# Reading a nanobody interface on a metal-sulfur cluster assembly factor

The target is a metal-sulfur cluster assembly factor from Burkholderiales, or possibly one domain of it. The site is a helical surface near its N-terminus, together with a neighbouring helix end and loop.

Target sequence: MASNPVGEALVAQARERLRQVMDPELGVNIVDLGLVESLHASAEGLALRMTLTSAACPMAESLLDEVEASLQALLPAPLQLDIELVFDPPWTPARMSAAARAQLGWGESAP

The binder is a 118-residue nanobody, numbered sequentially along its chain.

Starting design: QVQLQESGGGLVQPGGSLRLSCAASGSTFRILLIGWYRQVPGKERELVATIDRSGFPYFADSARGRFTISRGNAKNTVYLQMNNLKPEDTAVYYCWSLSRGSGIESTWGQGTQVTVSS

Modelled complex:
């Protein structure tokens, strides 16, 4: 399964750090909320593609700053950290983990 | 270069505990991430736990709740405390580190056997 320990461990560590970053509107961490589209490692660093619950979120810049700070603690210069915000396909509640649904009181019937 | 030396493996009964140690030497200031993989014969090595420079840990699902990881004095030794051990934890445990060089590079220790059996 995991024959590339550099990529595997770096991604796992980064994802765990991102579980500490909370969406400011819902108060759920961004991993459990399903905002992480992809997270890839290379010899040069990390590339993150992520979304928001709404493209009109006024807190988007603040959230992205927190994401960047969290991952930069893992990747000092000159290692690269590329963060891209994407909205296609749009986020839906179906992307949340079971824990996130329970935290918000949405349960299994949420859309 | 970074060198890693494991110790602490052995035979233990189910439900028991072991503490693995990994001593890092050489260019240890370059370490970004250090931790443990394990390997059952005939299978690929699997990630168990890691700890980064700030002390922030990661645990694979199989380890979460039963294992803890920490750094010792001077941050050149890393410990894996394994509790409530099960037969499926039987494996060779490798210390592993990720360091910055000309890019991101990994280093492996030589491994220590952990055997959990009645």
């Amino acid at each position: 399964m995991a024959s590339n320990p550099v990529g595997e461990a770096l991604v796992a560590q980064a994802r765990e750090r991102l579980r500490q970053v909370m969406d400011p509107e819902l108060g759920v961490n961004i991993v459990d909320l399903g905002l992480v589209e992809s997270l890839h490692a290379s010899a040069e660093g990390l590339a993150l593609r992520m979304t928001l619950t709404s493209a009109a979120c006024p807190m988007a810049e603040s959230l992205l700053d927190e994401v960047e700070a969290s991952l930069q603690a893992l990747l000092p210069a000159p290692l690269q950290l590329d963060i891209e915000l994407v909205f296609d396909p749009p986020w839906t509640p179906a992307r949340m983990s079971a824990a996130a649904r329970a935290q918000l009181g949405w349960g299994e019937s949420a859309p | 270069q970074v060198q890693l030396q494991e110790s602490g493996g052995g035979l233990v009964q189910p439900g028991g505990s072991l503490r693995l140690s990994c001593a890092a030497s050489g260019s240890t200031f370059r370490i970004l991430l250090i931790g443990w993989y394990r390997q059952v014969p005939g299978k690929e090595r699997e990630l168990v736990a890691t700890i980064d420079r700030s002390g922030f840990p990661y645990f694979a699902d199989s380890a979460r709740g039963r294992f803890t990881i920490s750094r010792g004095n001077a941050k050149n030794t890393v410990y894996l405390q394994m509790n409530n051990l099960k037969p499926e934890d039987t494996a060779v445990y490798y210390c592993w580190s990720l360091s910055r060089g000309s890019g991101i590079e990994s280093t492996w220790g030589q491994g220590t056997q952990v055997t959990v059996s009645s």

The structures and binding outcomes here all come from computation, and none is a measurement. Each variant adds edits to the running best and is compared with it. Edited residues always belong to the binder.

## The CDR1 and CDR2 surface

How do L32->Y, L33->I and S106->A together affect the bound state? It is predicted to be destabilised, so the starting design remains the running best. In CDR1, Y32 keeps the leucine's contacts with target P76 and L79, while I33 trades target A9 for L10 and L74 and still meets Q13. Position 106 only grazes target V6 either way. Binder D52 also loses its hydrogen bond to target Q13, but no single edit can be blamed.

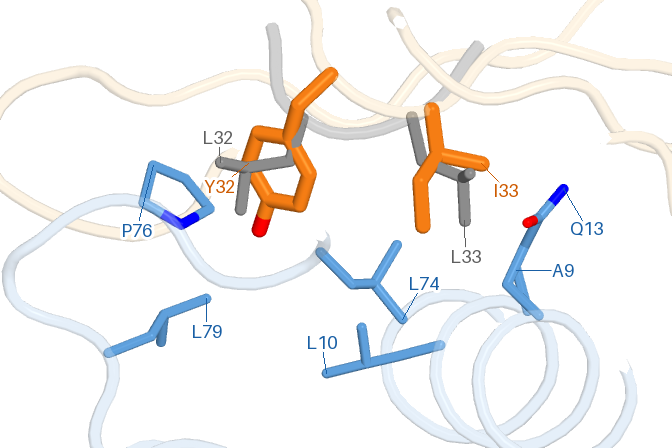
L33->I and L32->Y, with old side chains in gray, new ones in orange, and target A9, L10, Q13, L74, P76 and L79 in blue. Dashes in these pictures mark polar contacts in a single prediction; the text counts only contacts that most of the models share.

Is R53->W affinity-enhancing, affinity-reducing or affinity-neutral? It is predicted to enhance affinity, and it joins the running best. The CDR2 arginine rests against target P76, whereas tryptophan hydrogen-bonds to the backbone of target A73. An uncharged ring with one hydrogen-bond donor may suit this mostly nonpolar helix end, even though binder I104 loses a backbone bond to target A43.

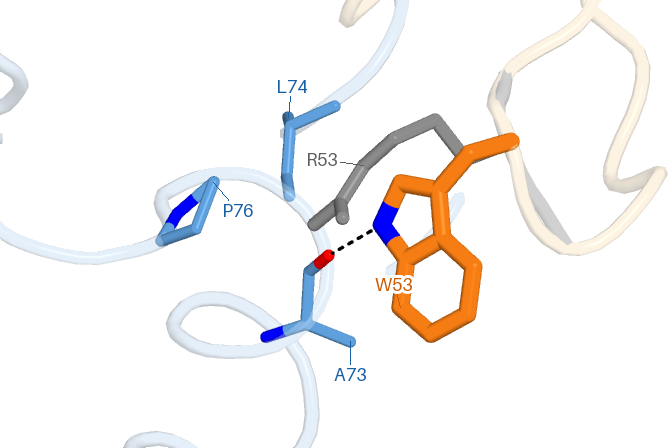
R53->W beside target A73, L74 and P76.

Are L32->F, D52->H and G55->D good or bad for binding? Very bad, the prediction says, and the set is dropped. The variant cannot be placed reliably, so its contacts are unknown. It gives up the aspartate that bonds to target Q13 and forms a salt bridge with R17. It also replaces a glycine that has no lasting contact but may help CDR2 turn. Their effects cannot be separated.

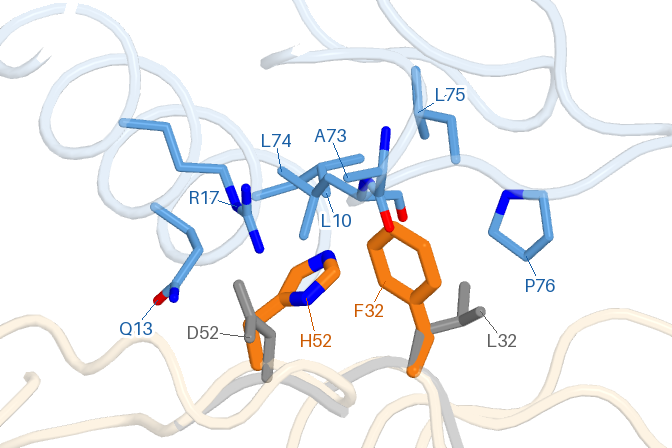
L32->F and D52->H, laid onto the earlier pose near target Q13, R17, L74 and P76.

What is the binding outcome of I51->T? A predicted reduction, so I51 stays. Either side chain only brushes target Q13, and binder I104 loses contact with target A43. The local contacts explain little, though isoleucine may support CDR2 from within the fold.

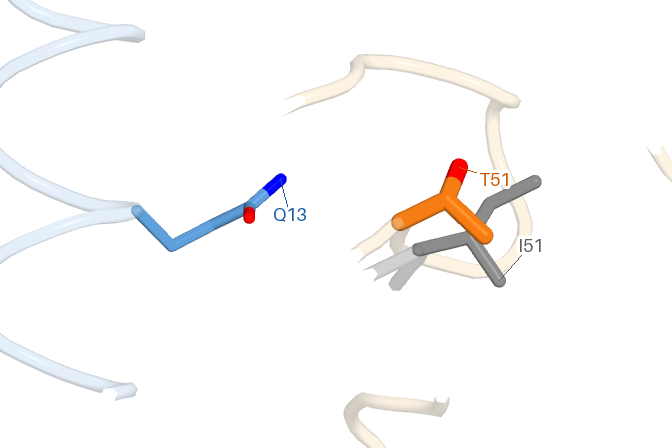
I51->T near target Q13.

## Along the target's first helix

What does Y58->V do to the bound state? It strongly destabilises the modelled complex and is discarded. Valine reaches the same target residues as tyrosine, A12, Q13 and E16, while binder L47 slips off target A9. A small branched side chain probably cannot cover the helix as a flat ring does.

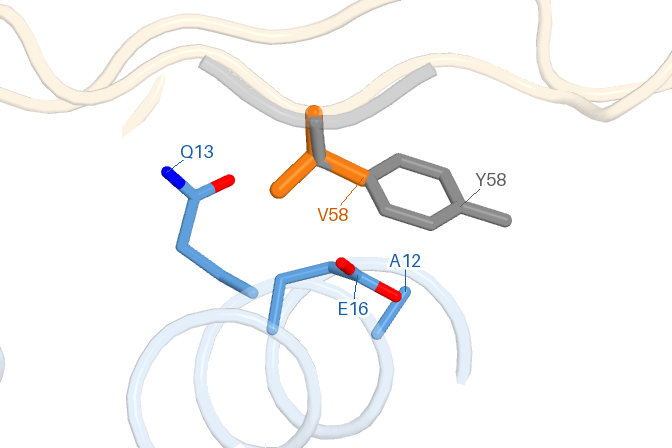
Y58->V against target A12, Q13 and E16.

How would you categorise F56->T with G103->F? The pair is predicted to reduce affinity and is not kept. T56 retains the backbone hydrogen bond to target Q13 but loses the ring's contacts with E16, R17 and Q20. In CDR3, F103 leans on target A43, which glycine hardly reaches. The lost helix coverage plausibly outweighs that gain.

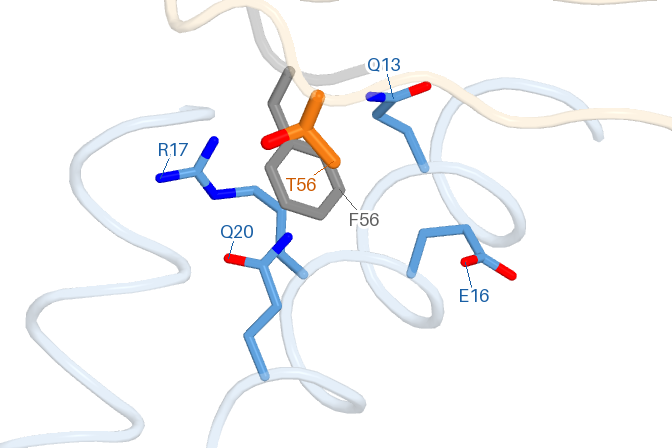
F56->T beside target Q13, E16, R17 and Q20.

Is Y58->R good or bad for binding? It is predicted to be very bad, and Y58 stays. Arginine might seem a natural partner for target E16, yet no dependable binding arrangement emerges. As with valine, the likely problem is losing the ring that lies across target A12, Q13 and E16.

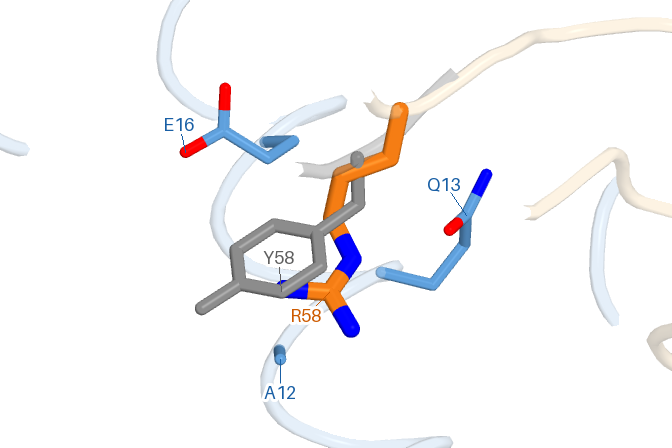
Y58->R with target A12, Q13 and E16.

## The helix end and adjoining loop

What binding outcome follows from R100->G? No meaningful shift is predicted, and the running best keeps R100. This CDR3 arginine hydrogen-bonds to the backbone of target A77, while glycine makes no persistent contact. The bond seems to be worth little, as is common for long, flexible side chains near solvent.

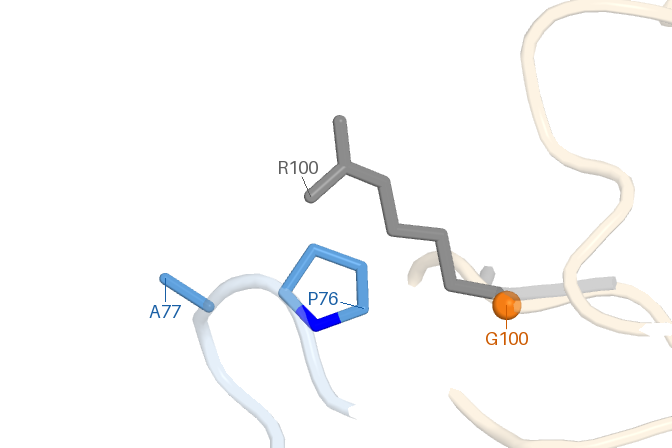
R100->G near target P76 and A77.

How does the bound state respond to W53->R, F56->Y and I104->L? It is less stable in the model, and none is retained. Restoring arginine removes the bond to target A73, and L104 keeps target V6 and L79 but misses A43. Y56 adds hydrogen bonds to target Q20 and the E16 backbone. These do not rescue a set that also undoes an earlier gain.

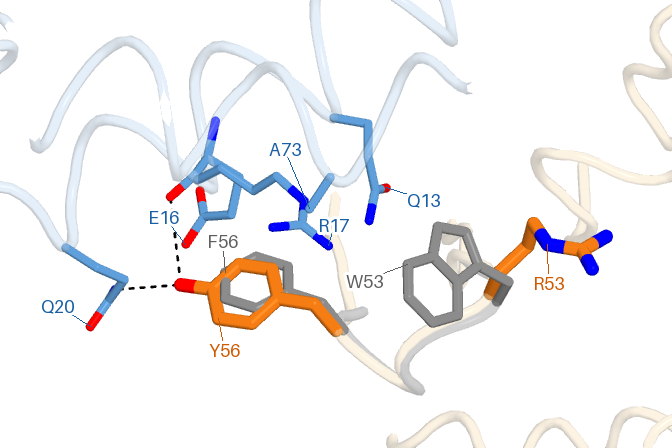
F56->Y and W53->R with target Q13, E16, R17, Q20 and A73.

Do D52->H and Y58->F enhance affinity, reduce it or leave it alone? They reduce predicted affinity and are set aside. H52 exchanges the target Q13 bond and R17 salt bridge for hydrogen bonds to R17 and the L74 backbone, and nestles against L74. F58 keeps the tyrosine's partners. Binder R64 also approaches the like-charged target R19. Poorer charge pairing could explain the loss.

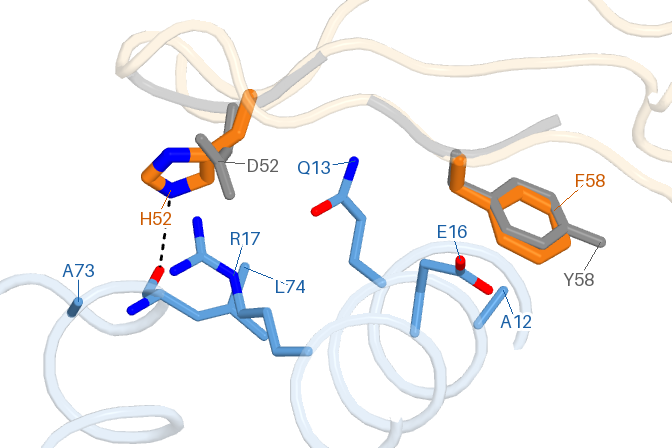
D52->H and Y58->F with target A12, Q13, E16, R17, A73 and L74.

## In and around the central contacts

Good or bad for binding: P57->T? Bad, by prediction, so proline remains. Both residues merely skim target Q13 and E16. However, binder F56 loses contact with target E16, binder Y37 its bond to target E8, and binder I104 its contact with target A43. Proline's rigidity may hold the flanking aromatic rings in position.

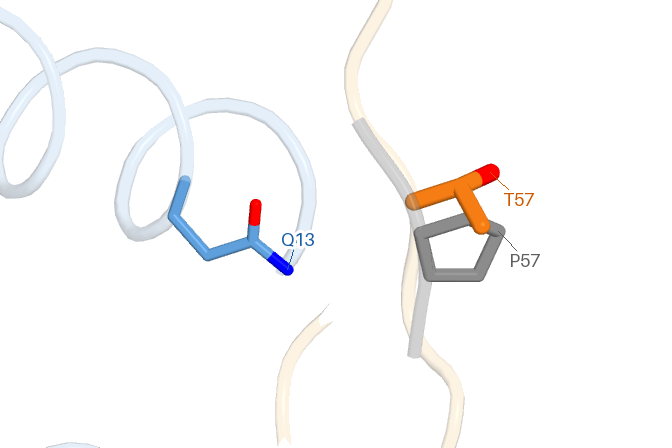
P57->T near target Q13.

What is the outcome for binding of L33->H? A large reduction is predicted, and the edit is rejected. Leucine sits against target A9 and Q13, whereas the histidine variant has no trustworthy placement. A polar ring probably fits this close contact poorly in both shape and chemistry.

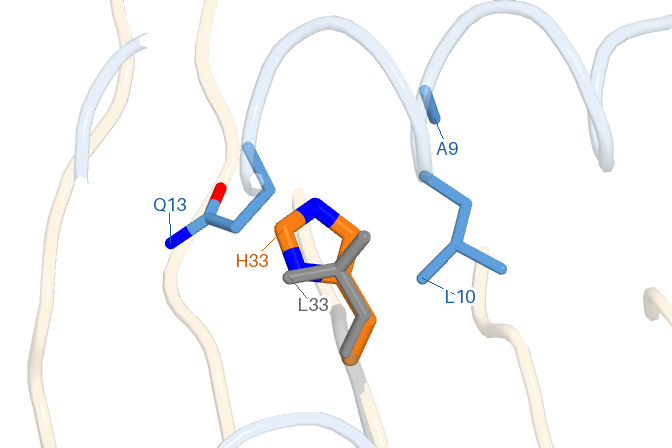
L33->H, laid onto the earlier pose beside target A9, L10 and Q13.

How would you characterise the impact of L98->K on the bound state? The model finds it severely destabilised, so L98 stays. This CDR3 leucine meets target V6 and L10, and with lysine the position of the binder becomes uncertain. Burying a charge against these hydrophobic residues would be costly.

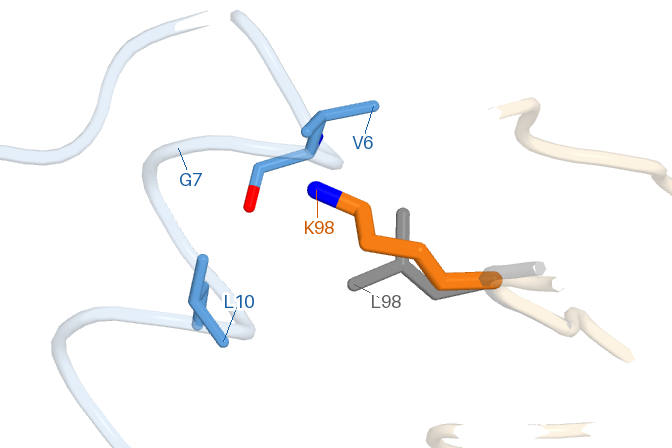
L98->K, laid onto the earlier pose beside target V6, G7 and L10.

Which way does F56->Y alone move affinity? Sharply down, in the prediction, and F56 is kept. Tyrosine preserves the ring's contacts and adds a hydrogen bond to target Q20, while binder L47 and I104 lose target A9 and A43, respectively. The hydroxyl may nudge the binder out of position, but the contacts explain neither the size of the drop nor why the earlier set containing Y56 suffers less.

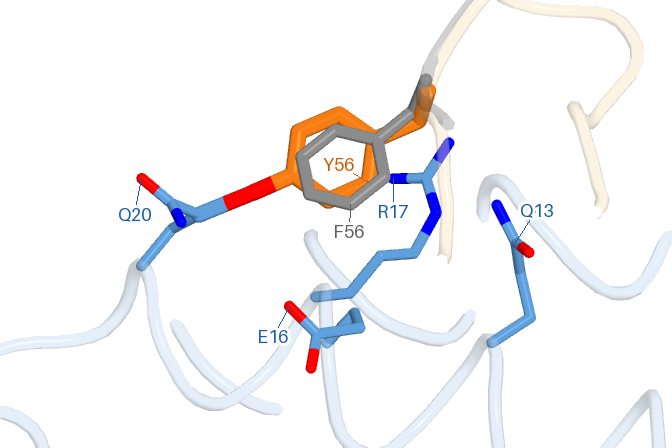
F56->Y against target Q13, E16, R17 and Q20.

## Between the helix and the loop

Are L32->F, Y58->F and R100->N good or bad for binding? They are predicted to be good, and all three enter the running best. F32 keeps target P76 and L79, and F58 keeps target A12, Q13 and E16. N100 preserves the bond to the target A77 backbone and adds contact with P76 and L79. A closer fit around this nonpolar loop is a plausible reason, though no edit is tested alone.

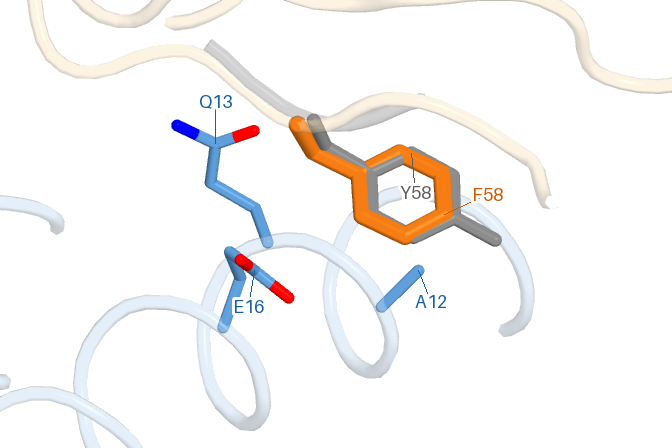
Y58->F against target A12, Q13 and E16.

What binding outcome do D52->H and S54->D give? A predicted improvement, and both are carried forward. H52 again leaves target Q13 and hydrogen-bonds to R17 and the L74 backbone. This time D54 turns serine's hydrogen bond with target R17 into a salt bridge, while binder F32 loses target L79. The earlier H52 variants lack D54, so relocating the negative charge may be what makes histidine acceptable, although other positions differ too.

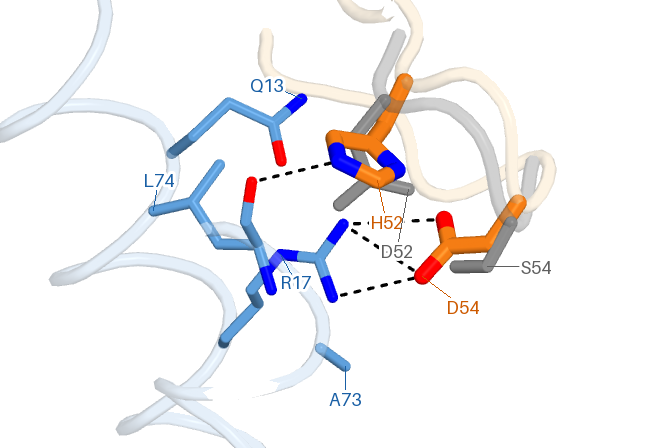
D52->H and S54->D with target Q13, R17, A73 and L74.

What happens to the bound state with F58->K and L98->I? It is predicted to be greatly destabilised, and neither edit is adopted. The variant yields no reliable complex. Lysine removes the ring from target A12 and Q13, echoing the arginine edit, while isoleucine changes the shape facing target V6 and L10. Either or both could be responsible.

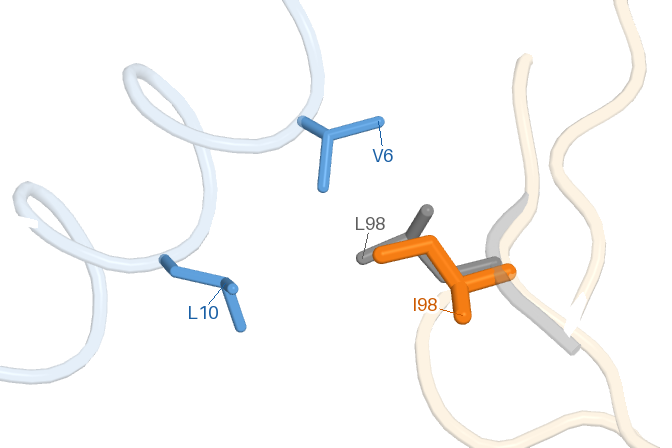
L98->I, laid onto the earlier pose beside target V6 and L10.

## What this target wants from a binder

The best design overall carries L32->F, D52->H, R53->W, S54->D, Y58->F and R100->N. Its predicted binding is far better than the starting design's, and its interface is modelled with confidence.

Final design: QVQLQESGGGLVQPGGSLRLSCAASGSTFRIFLIGWYRQVPGKERELVATIHWDGFPFFADSARGRFTISRGNAKNTVYLQMNNLKPEDTAVYYCWSLSNGSGIESTWGQGTQVTVSS

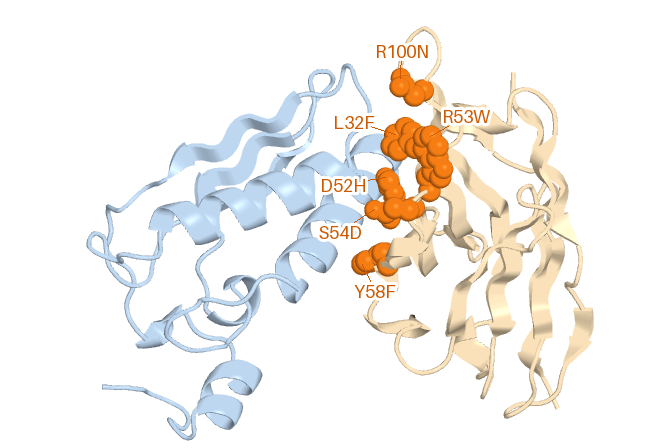
The whole final complex, with the target in pale blue, the binder in pale orange and the changed side chains as orange spheres.

The predictions favor hydrophobic coverage of the target's first helix. Binder L33 meets target A9 and Q13, and binder L98 meets target V6 and L10. Further along, they favor phenylalanine at binder position 56 and an aromatic ring at 58, with I51 and P57 as likely supports. Binder Y37, W96 and W108 surround target P5, though edits there are untested.

Near target R17 and L74, the favored arrangement is binder H52 together with a negative charge at 54. Binder F32 and N100, adopted together, cover target P76. Binder W53 is favored over arginine, although its bond to target A73 does not persist in the final model.

The predictions argue against histidine at binder position 33, lysine at 98, small or positively charged side chains at 58, and tyrosine at 56. An extra hydrogen bond or a nearby opposite charge is not reason enough to disturb a nonpolar side chain that already fits.